# Fitting a nanobody to a helical face of YtzH-like protein

The site on this YtzH-like protein from Bacillaceae poses a mixed chemical problem: its helices place aspartate and glutamate close to hydrophobic side chains. A binder has to cover the greasy patches without stripping water from charges that it leaves unpaired.

Target sequence: MPLTTKDQMNVLYDLLTEHAEECCGSVSEYQQIQRLARSLLSKKAINNDDFLQVLPQIYDYGRDGEVSNNDSNYVTSNQDQLNEWINSIQNSNY

Starting nanobody: QVQLQESGGGLVQAGGSLRLSCAKSGRYLFSREMGWFRQAPGKEREFVAAIEPINNDTNYADSVKGRFTILRDKGMNTAYLQMNSLEPEDTAVYYCAAIYIRYSRGTKKVFWGQGTQVTVSS

Residues are numbered sequentially along each chain, not by an antibody scheme. All structures and binding effects here are computed, and none is measured.

## The binder's CDR1 loop and its neighbours

Q: With arginine 32 to leucine, is the binder predicted to hold the target more firmly?

A: No, far less firmly. The binder's Arg32 lies against the target's Asn10 and forms a salt bridge with Asp14. Leucine cannot pair with that charge, and the variant has no reliable pose.

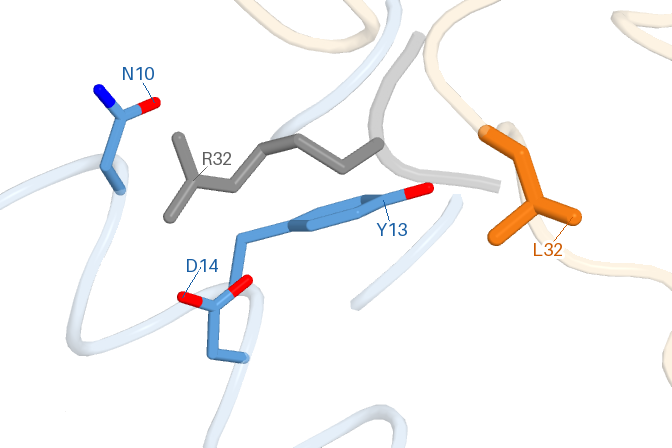
Arginine 32 to leucine, laid onto the earlier pose near Asn10, Tyr13 and Asp14, with the old side chain gray, the new one orange and target residues blue. Here and below, any dashes link polar atoms that lie close in one sampled model; the text counts only contacts that most of the models share.

Q: Is the arginine 32 to methionine variant expected to bind less well than the running best?

A: Yes, much less well, and its placement is uncertain. Methionine is long and flexible but uncharged, which suggests that reach alone cannot replace the pairing with the target's Asp14.

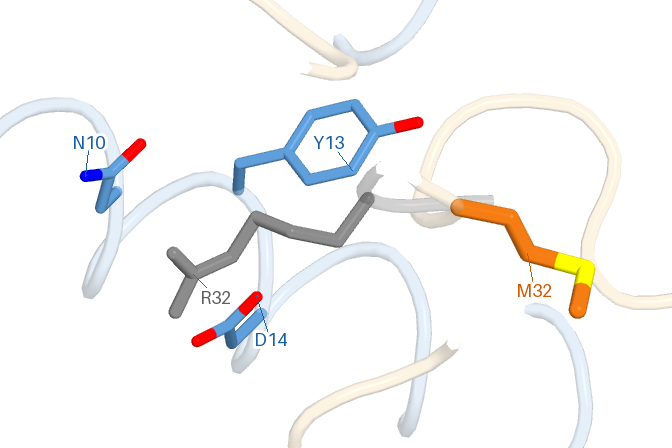
Arginine 32 to methionine, overlaid on the earlier pose beside Asn10 and Asp14.

Q: Does arginine 32 to glutamate, with tyrosine 100 to asparagine, at least match the running best?

A: No, its predicted binding falls far short, with no dependable pose. Glutamate would face the like charge of the target's Asp14, while the ring resting on Glu21 is removed. Either could contribute.

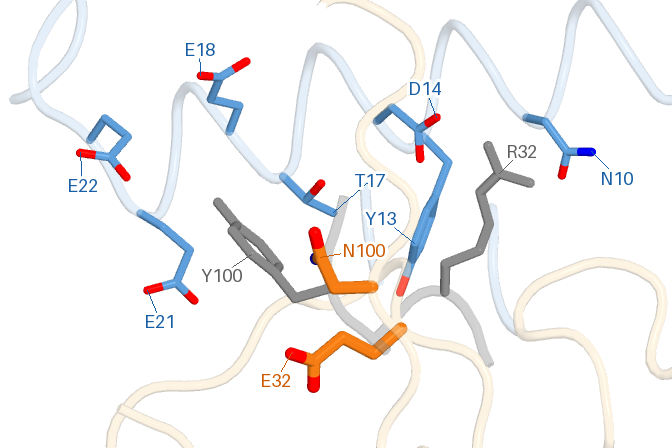
Arginine 32 to glutamate and tyrosine 100 to asparagine, overlaid on the earlier pose near Asp14 and Glu21.

Q: Are arginine 27 to tyrosine, phenylalanine 30 to glutamine, asparagine 56 to histidine and tyrosine 103 to aspartate jointly deleterious?

A: Yes, severely so in the prediction. The original residues supply salt bridges to the target's Glu21 and Glu22 (Arg27), packing on Thr17, Asn83 and Ile86 (Phe30), and contacts around Asp14 and Leu15 (Tyr103); Asn56 hardly participates. The variant cannot be placed confidently, and no one change can be blamed.

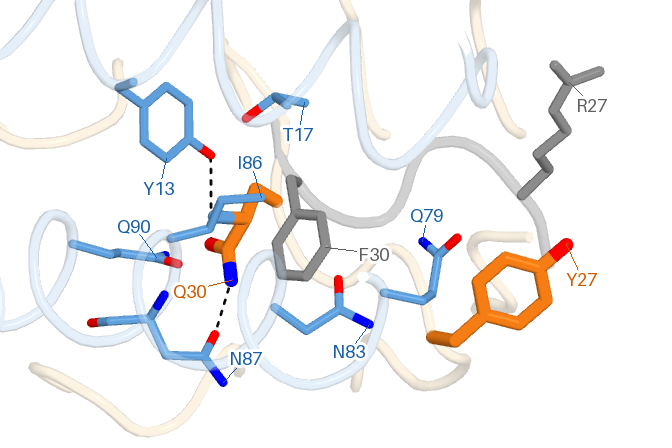
Phenylalanine 30 to glutamine and arginine 27 to tyrosine, with the target's Thr17, Asn83 and Ile86.

Q: Would phenylalanine 30 to histidine give a firmer predicted hold?

A: No, a weaker one. Of phenylalanine's partners on the target, histidine keeps Ile86 but loses Thr17 and Asn83. The salt bridge from the binder's Glu52 to the target's Lys6 also goes. A smaller, more polar ring probably covers this patch poorly.

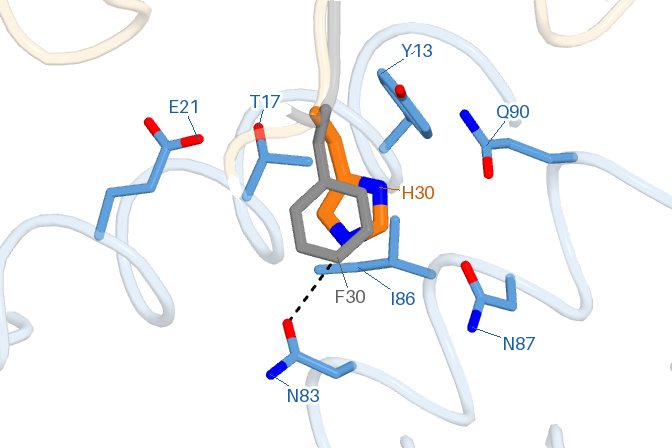
Phenylalanine 30 to histidine among Thr17, Asn83 and Ile86.

Q: Does combining tyrosine 28 to arginine, leucine 29 to alanine, serine 31 to proline and proline 53 to valine leave binding below the running best?

A: Yes, far below in the prediction, with no trustworthy pose. Beforehand, Tyr28 and Leu29 only graze the target's Glu21, Ser31's backbone bonds to Tyr13, and Pro53 rests on Gln90. These contacts do not explain the loss.

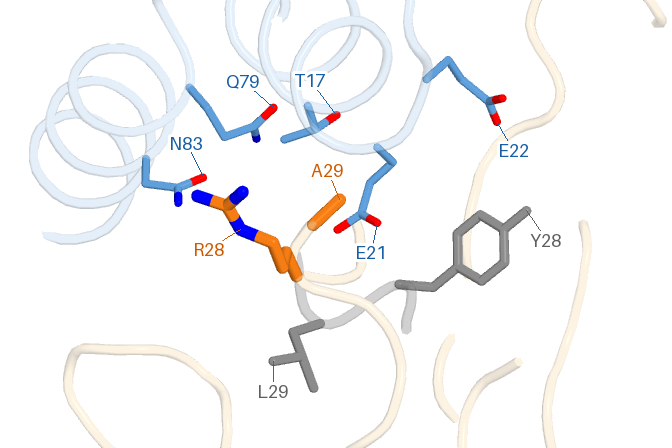
Tyrosine 28 to arginine and leucine 29 to alanine, overlaid on the earlier pose near Glu21 and Glu22.

Q: Does leucine 29 to arginine clear the bar set by the running best?

A: Yes, it surpasses it in predicted binding and is carried forward. Where leucine only brushes the target's Glu21, arginine hydrogen-bonds to Glu21 through its backbone and also bonds to Asn83. The binder's Tyr28 gains a hydrogen bond to Glu22 and Arg102 a salt bridge to Glu21, though Tyr103 loses its bond to Gln32. A long hydrogen-bond donor seems to suit this polar edge.

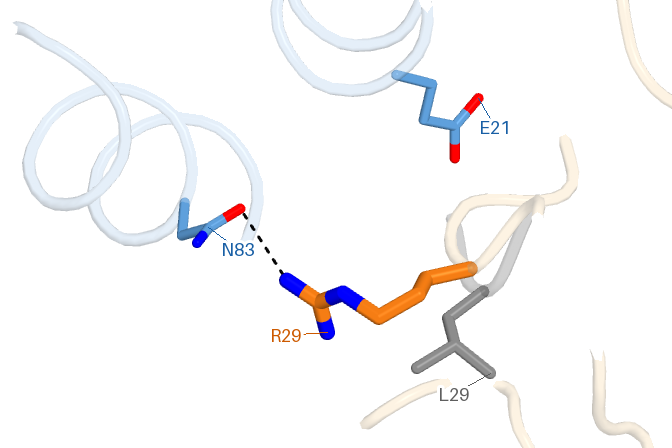
Leucine 29 to arginine beside Glu21 and Asn83.

## CDR2 and the flanking loops

Q: Is the set of tyrosine 28 to arginine, proline 53 to alanine, isoleucine 54 to valine and asparagine 55 to glycine deleterious?

A: No, it is predicted to be advantageous, and all four changes join the running best. Arg28 trades tyrosine's packing on the target's Glu21 and bond to Glu22 for a salt bridge with Glu21. Ala53 keeps contact with Tyr13. Val54 stays on Met9, Tyr13 and Ile89, exchanging Asn10 for Tyr94, from which Gly55 largely withdraws. The binder's Lys74 gains contact with Asn91, while Arg27 and Arg102 each lose a salt bridge. The credit belongs to the set.

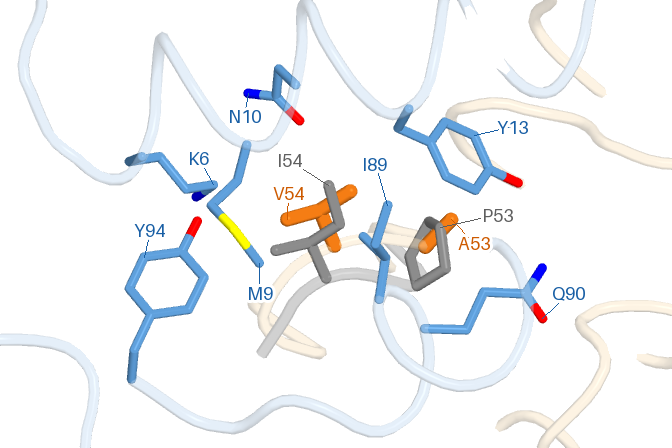
Isoleucine 54 to valine and proline 53 to alanine near Met9, Tyr13, Ile89 and Tyr94.

Q: Would arginine 32 to tyrosine, valine 54 to phenylalanine, tyrosine 103 to arginine and serine 104 to alanine tighten the modelled hold?

A: No, they loosen it greatly and leave the pose unresolved. The charge paired with the target's Asp14 goes, as do the ring on Leu15 and the hydroxyl available to Glu18. Phenylalanine may also crowd valine's niche. These effects cannot be separated.

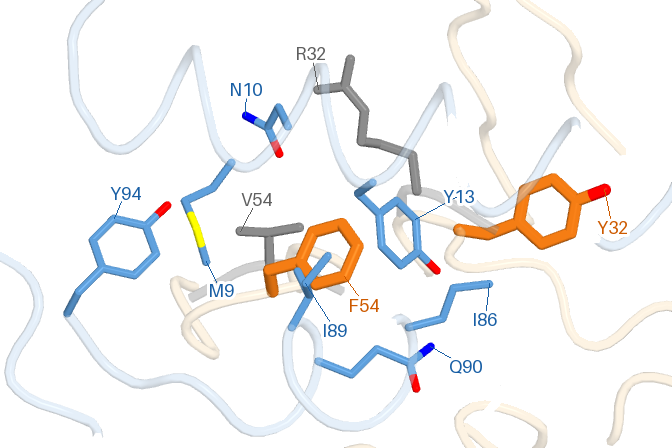
Valine 54 to phenylalanine and arginine 32 to tyrosine, overlaid on the earlier pose near Met9, Asn10 and Tyr13.

## Side chains along the target's helices

Q: Is the tyrosine 103 to histidine variant predicted to bind less well?

A: Yes, less well. The backbone hydrogen bond to the target's Glu18 survives, but the packing on Asp14, Leu15 and Glu29 disappears. Tyrosine's larger ring appears to supply useful coverage.

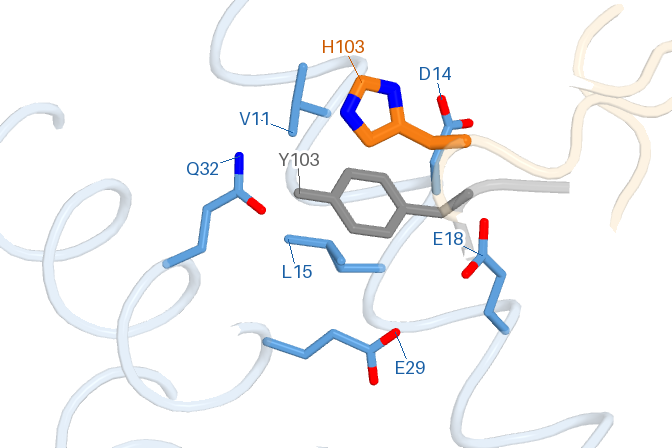
Tyrosine 103 to histidine near Asp14, Leu15, Glu18 and Glu29.

Q: Is phenylalanine 30 to proline at least as good as the running best?

A: No, its computed binding falls short. Proline touches the target's Tyr13 and Thr17 but gives up Ile86 and Glu21, including a backbone hydrogen bond, which proline cannot donate. The binder's Arg29 swaps its bonds to Glu21 and Asn83 for packing, suggesting that Phe30 also positions its neighbour.

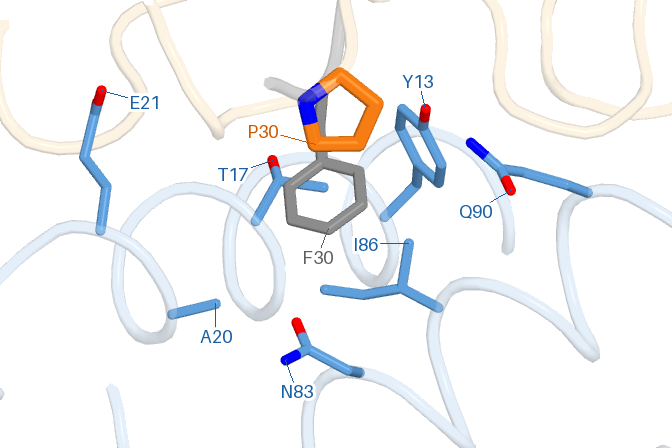
Phenylalanine 30 to proline among Tyr13, Thr17, Glu21 and Ile86.

Q: Are serine 31 to threonine, glutamate 52 to aspartate, valine 54 to arginine and arginine 102 to tyrosine harmful together?

A: Yes, the predicted harm is large. The shorter Asp52 loses the salt bridge to the target's Lys6. Arg54 leaves Met9, Tyr13 and Ile89 for Gln90 and Tyr94, and the binder's framework contacts with Gln90 and Asn91 vanish. Thr31 keeps its backbone bond, and position 102 remains marginal. The changes at 52 and 54 are plausible causes, though neither is isolated.

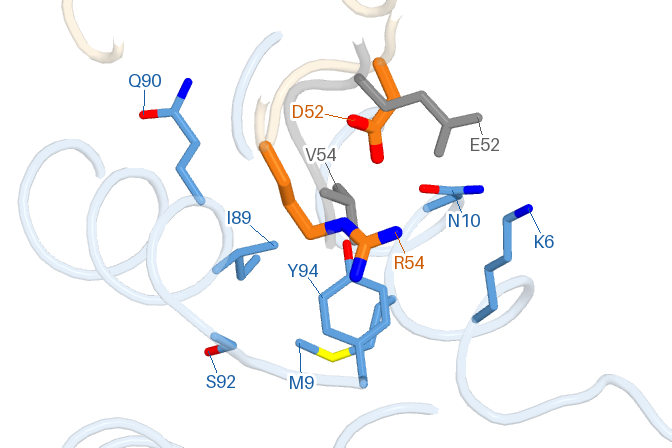
Valine 54 to arginine and glutamate 52 to aspartate near Lys6, Met9, Gln90 and Tyr94.

Q: With serine 31 to proline and lysine 108 to arginine, is a firmer hold expected?

A: Yes, firmer, and both changes are carried forward. Pro31 retains the backbone bond to the target's Tyr13, position 108 makes no lasting contact either way, and the binder's Arg29 gains a bond to Ala20's backbone. Proline may stiffen the loop helpfully here, despite its presence in an earlier unfavorable set, but the pair shares the credit.

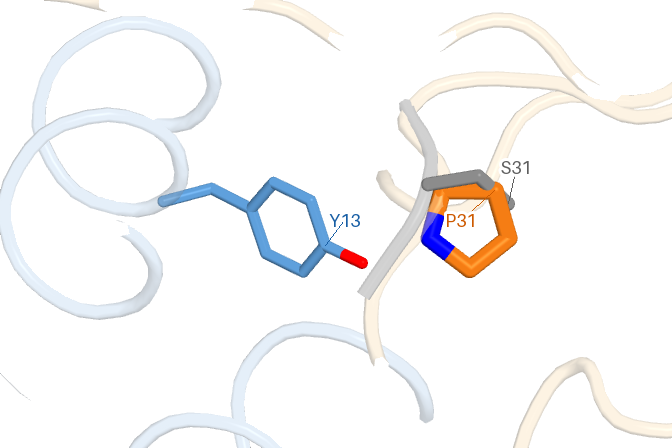
Serine 31 to proline beside Tyr13.

Q: Does phenylalanine 30 to isoleucine bind less well in the model?

A: Yes, far less well. Isoleucine rests on the target's Tyr13 instead of Thr17, Glu21 and Ile86. The binder's Arg29 loses Ala20 and Asn83 while gaining Thr17, and Arg27 takes over the Glu21 salt bridge from Arg28. Hydrophobicity alone seems insufficient without phenylalanine's shape.

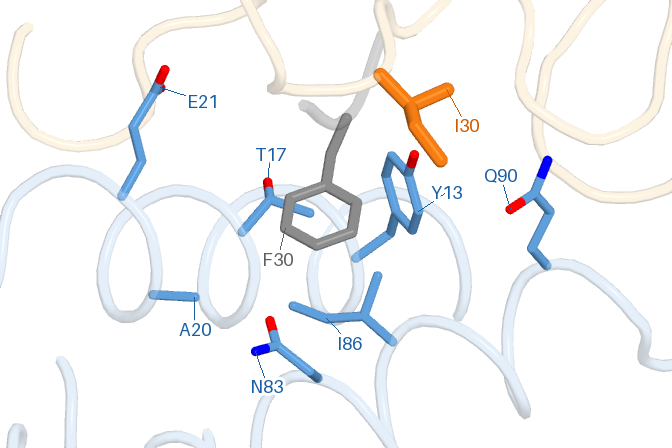
Phenylalanine 30 to isoleucine among Tyr13, Thr17, Glu21 and Ile86.

Q: Do proline 31 to glycine, arginine 32 to tryptophan, valine 54 to isoleucine and tyrosine 103 to phenylalanine together match the running best?

A: No, predicted binding falls far short, and the binder shifts. Gly31 loses the bond to the target's Tyr13, Trp32 finds no stable partner, Ile54 leaves Met9 and Ile89, and Phe103 slides from Leu15 toward Asn10. New salt bridges from Arg28 do not compensate. Losing Arg32 fits earlier trials, but need not be the only cause.

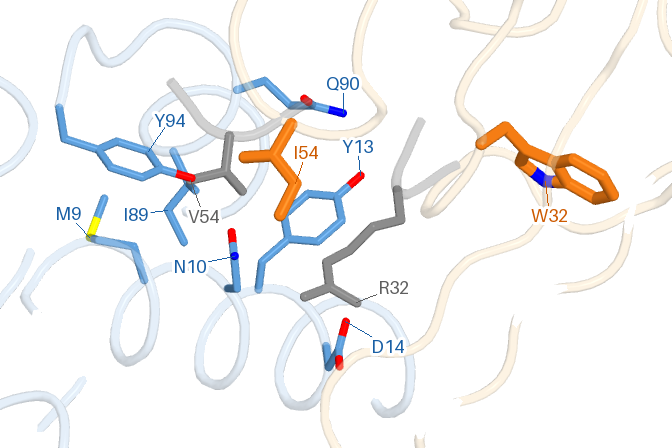
Valine 54 to isoleucine and arginine 32 to tryptophan near Met9, Asn10, Tyr13 and Asp14.

Q: Is the combination of arginine 29 to lysine, aspartate 57 to glutamate, isoleucine 101 to valine and serine 104 to tyrosine deleterious?

A: Yes, strongly so in the prediction. Lys29 keeps the backbone bond to the target's Glu21 but loses Ala20 and Asn83. Tyr104 exchanges serine's bonds to Glu18 for packing on Leu15, Glu29 and Gln32, although the binder's Arg105 now pairs with Glu18. Glu57 and Val101 keep their partners, so the lost hydrogen bonds are the likelier explanation.

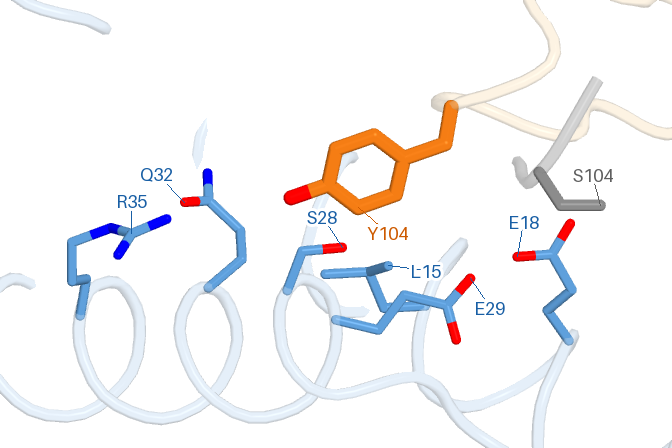
Serine 104 to tyrosine near Leu15, Glu18, Glu29 and Gln32.

## The whole interface

The overall best carries Arg28, Arg29, Pro31, Ala53, Val54, Gly55 and Arg108. It is predicted to bind far better than the start, with moderate confidence in the modelled interface.

Final nanobody: QVQLQESGGGLVQAGGSLRLSCAKSGRRRFPREMGWFRQAPGKEREFVAAIEAVGNDTNYADSVKGRFTILRDKGMNTAYLQMNSLEPEDTAVYYCAAIYIRYSRGTRKVFWGQGTQVTVSS

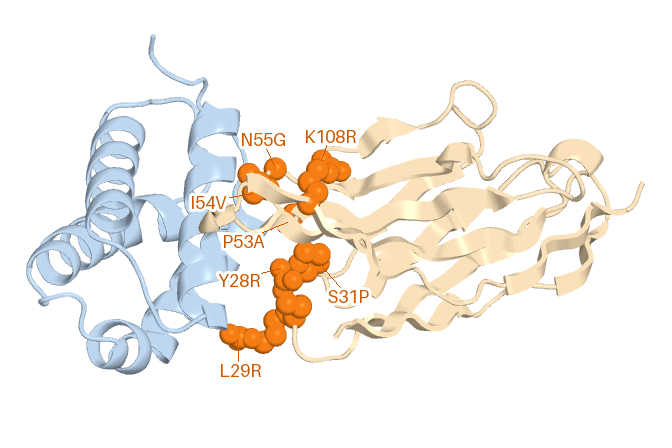
The final complex, with the target pale blue, the binder pale orange and side chains that differ from the start as orange spheres.

The predictions favor arginine at binder position 32 for the target's Asp14, arginine at 29 for Ala20 and Asn83, phenylalanine at 30 across Thr17 and Ile86, and tyrosine at 103 over Leu15. Each has support from a single-change trial.

Combined changes give more tentative support to Arg28 facing the target's Glu21, a compact hydrophobic residue at 54 against Met9, Tyr13 and Ile89, acids at 52 and 57 that reach Lys6, and Ser104 bonding to Glu18.

The predictions argue against removing the positive charge at 32, shrinking the rings at 30 and 103, and, less certainly, placing bulky or charged side chains at 54.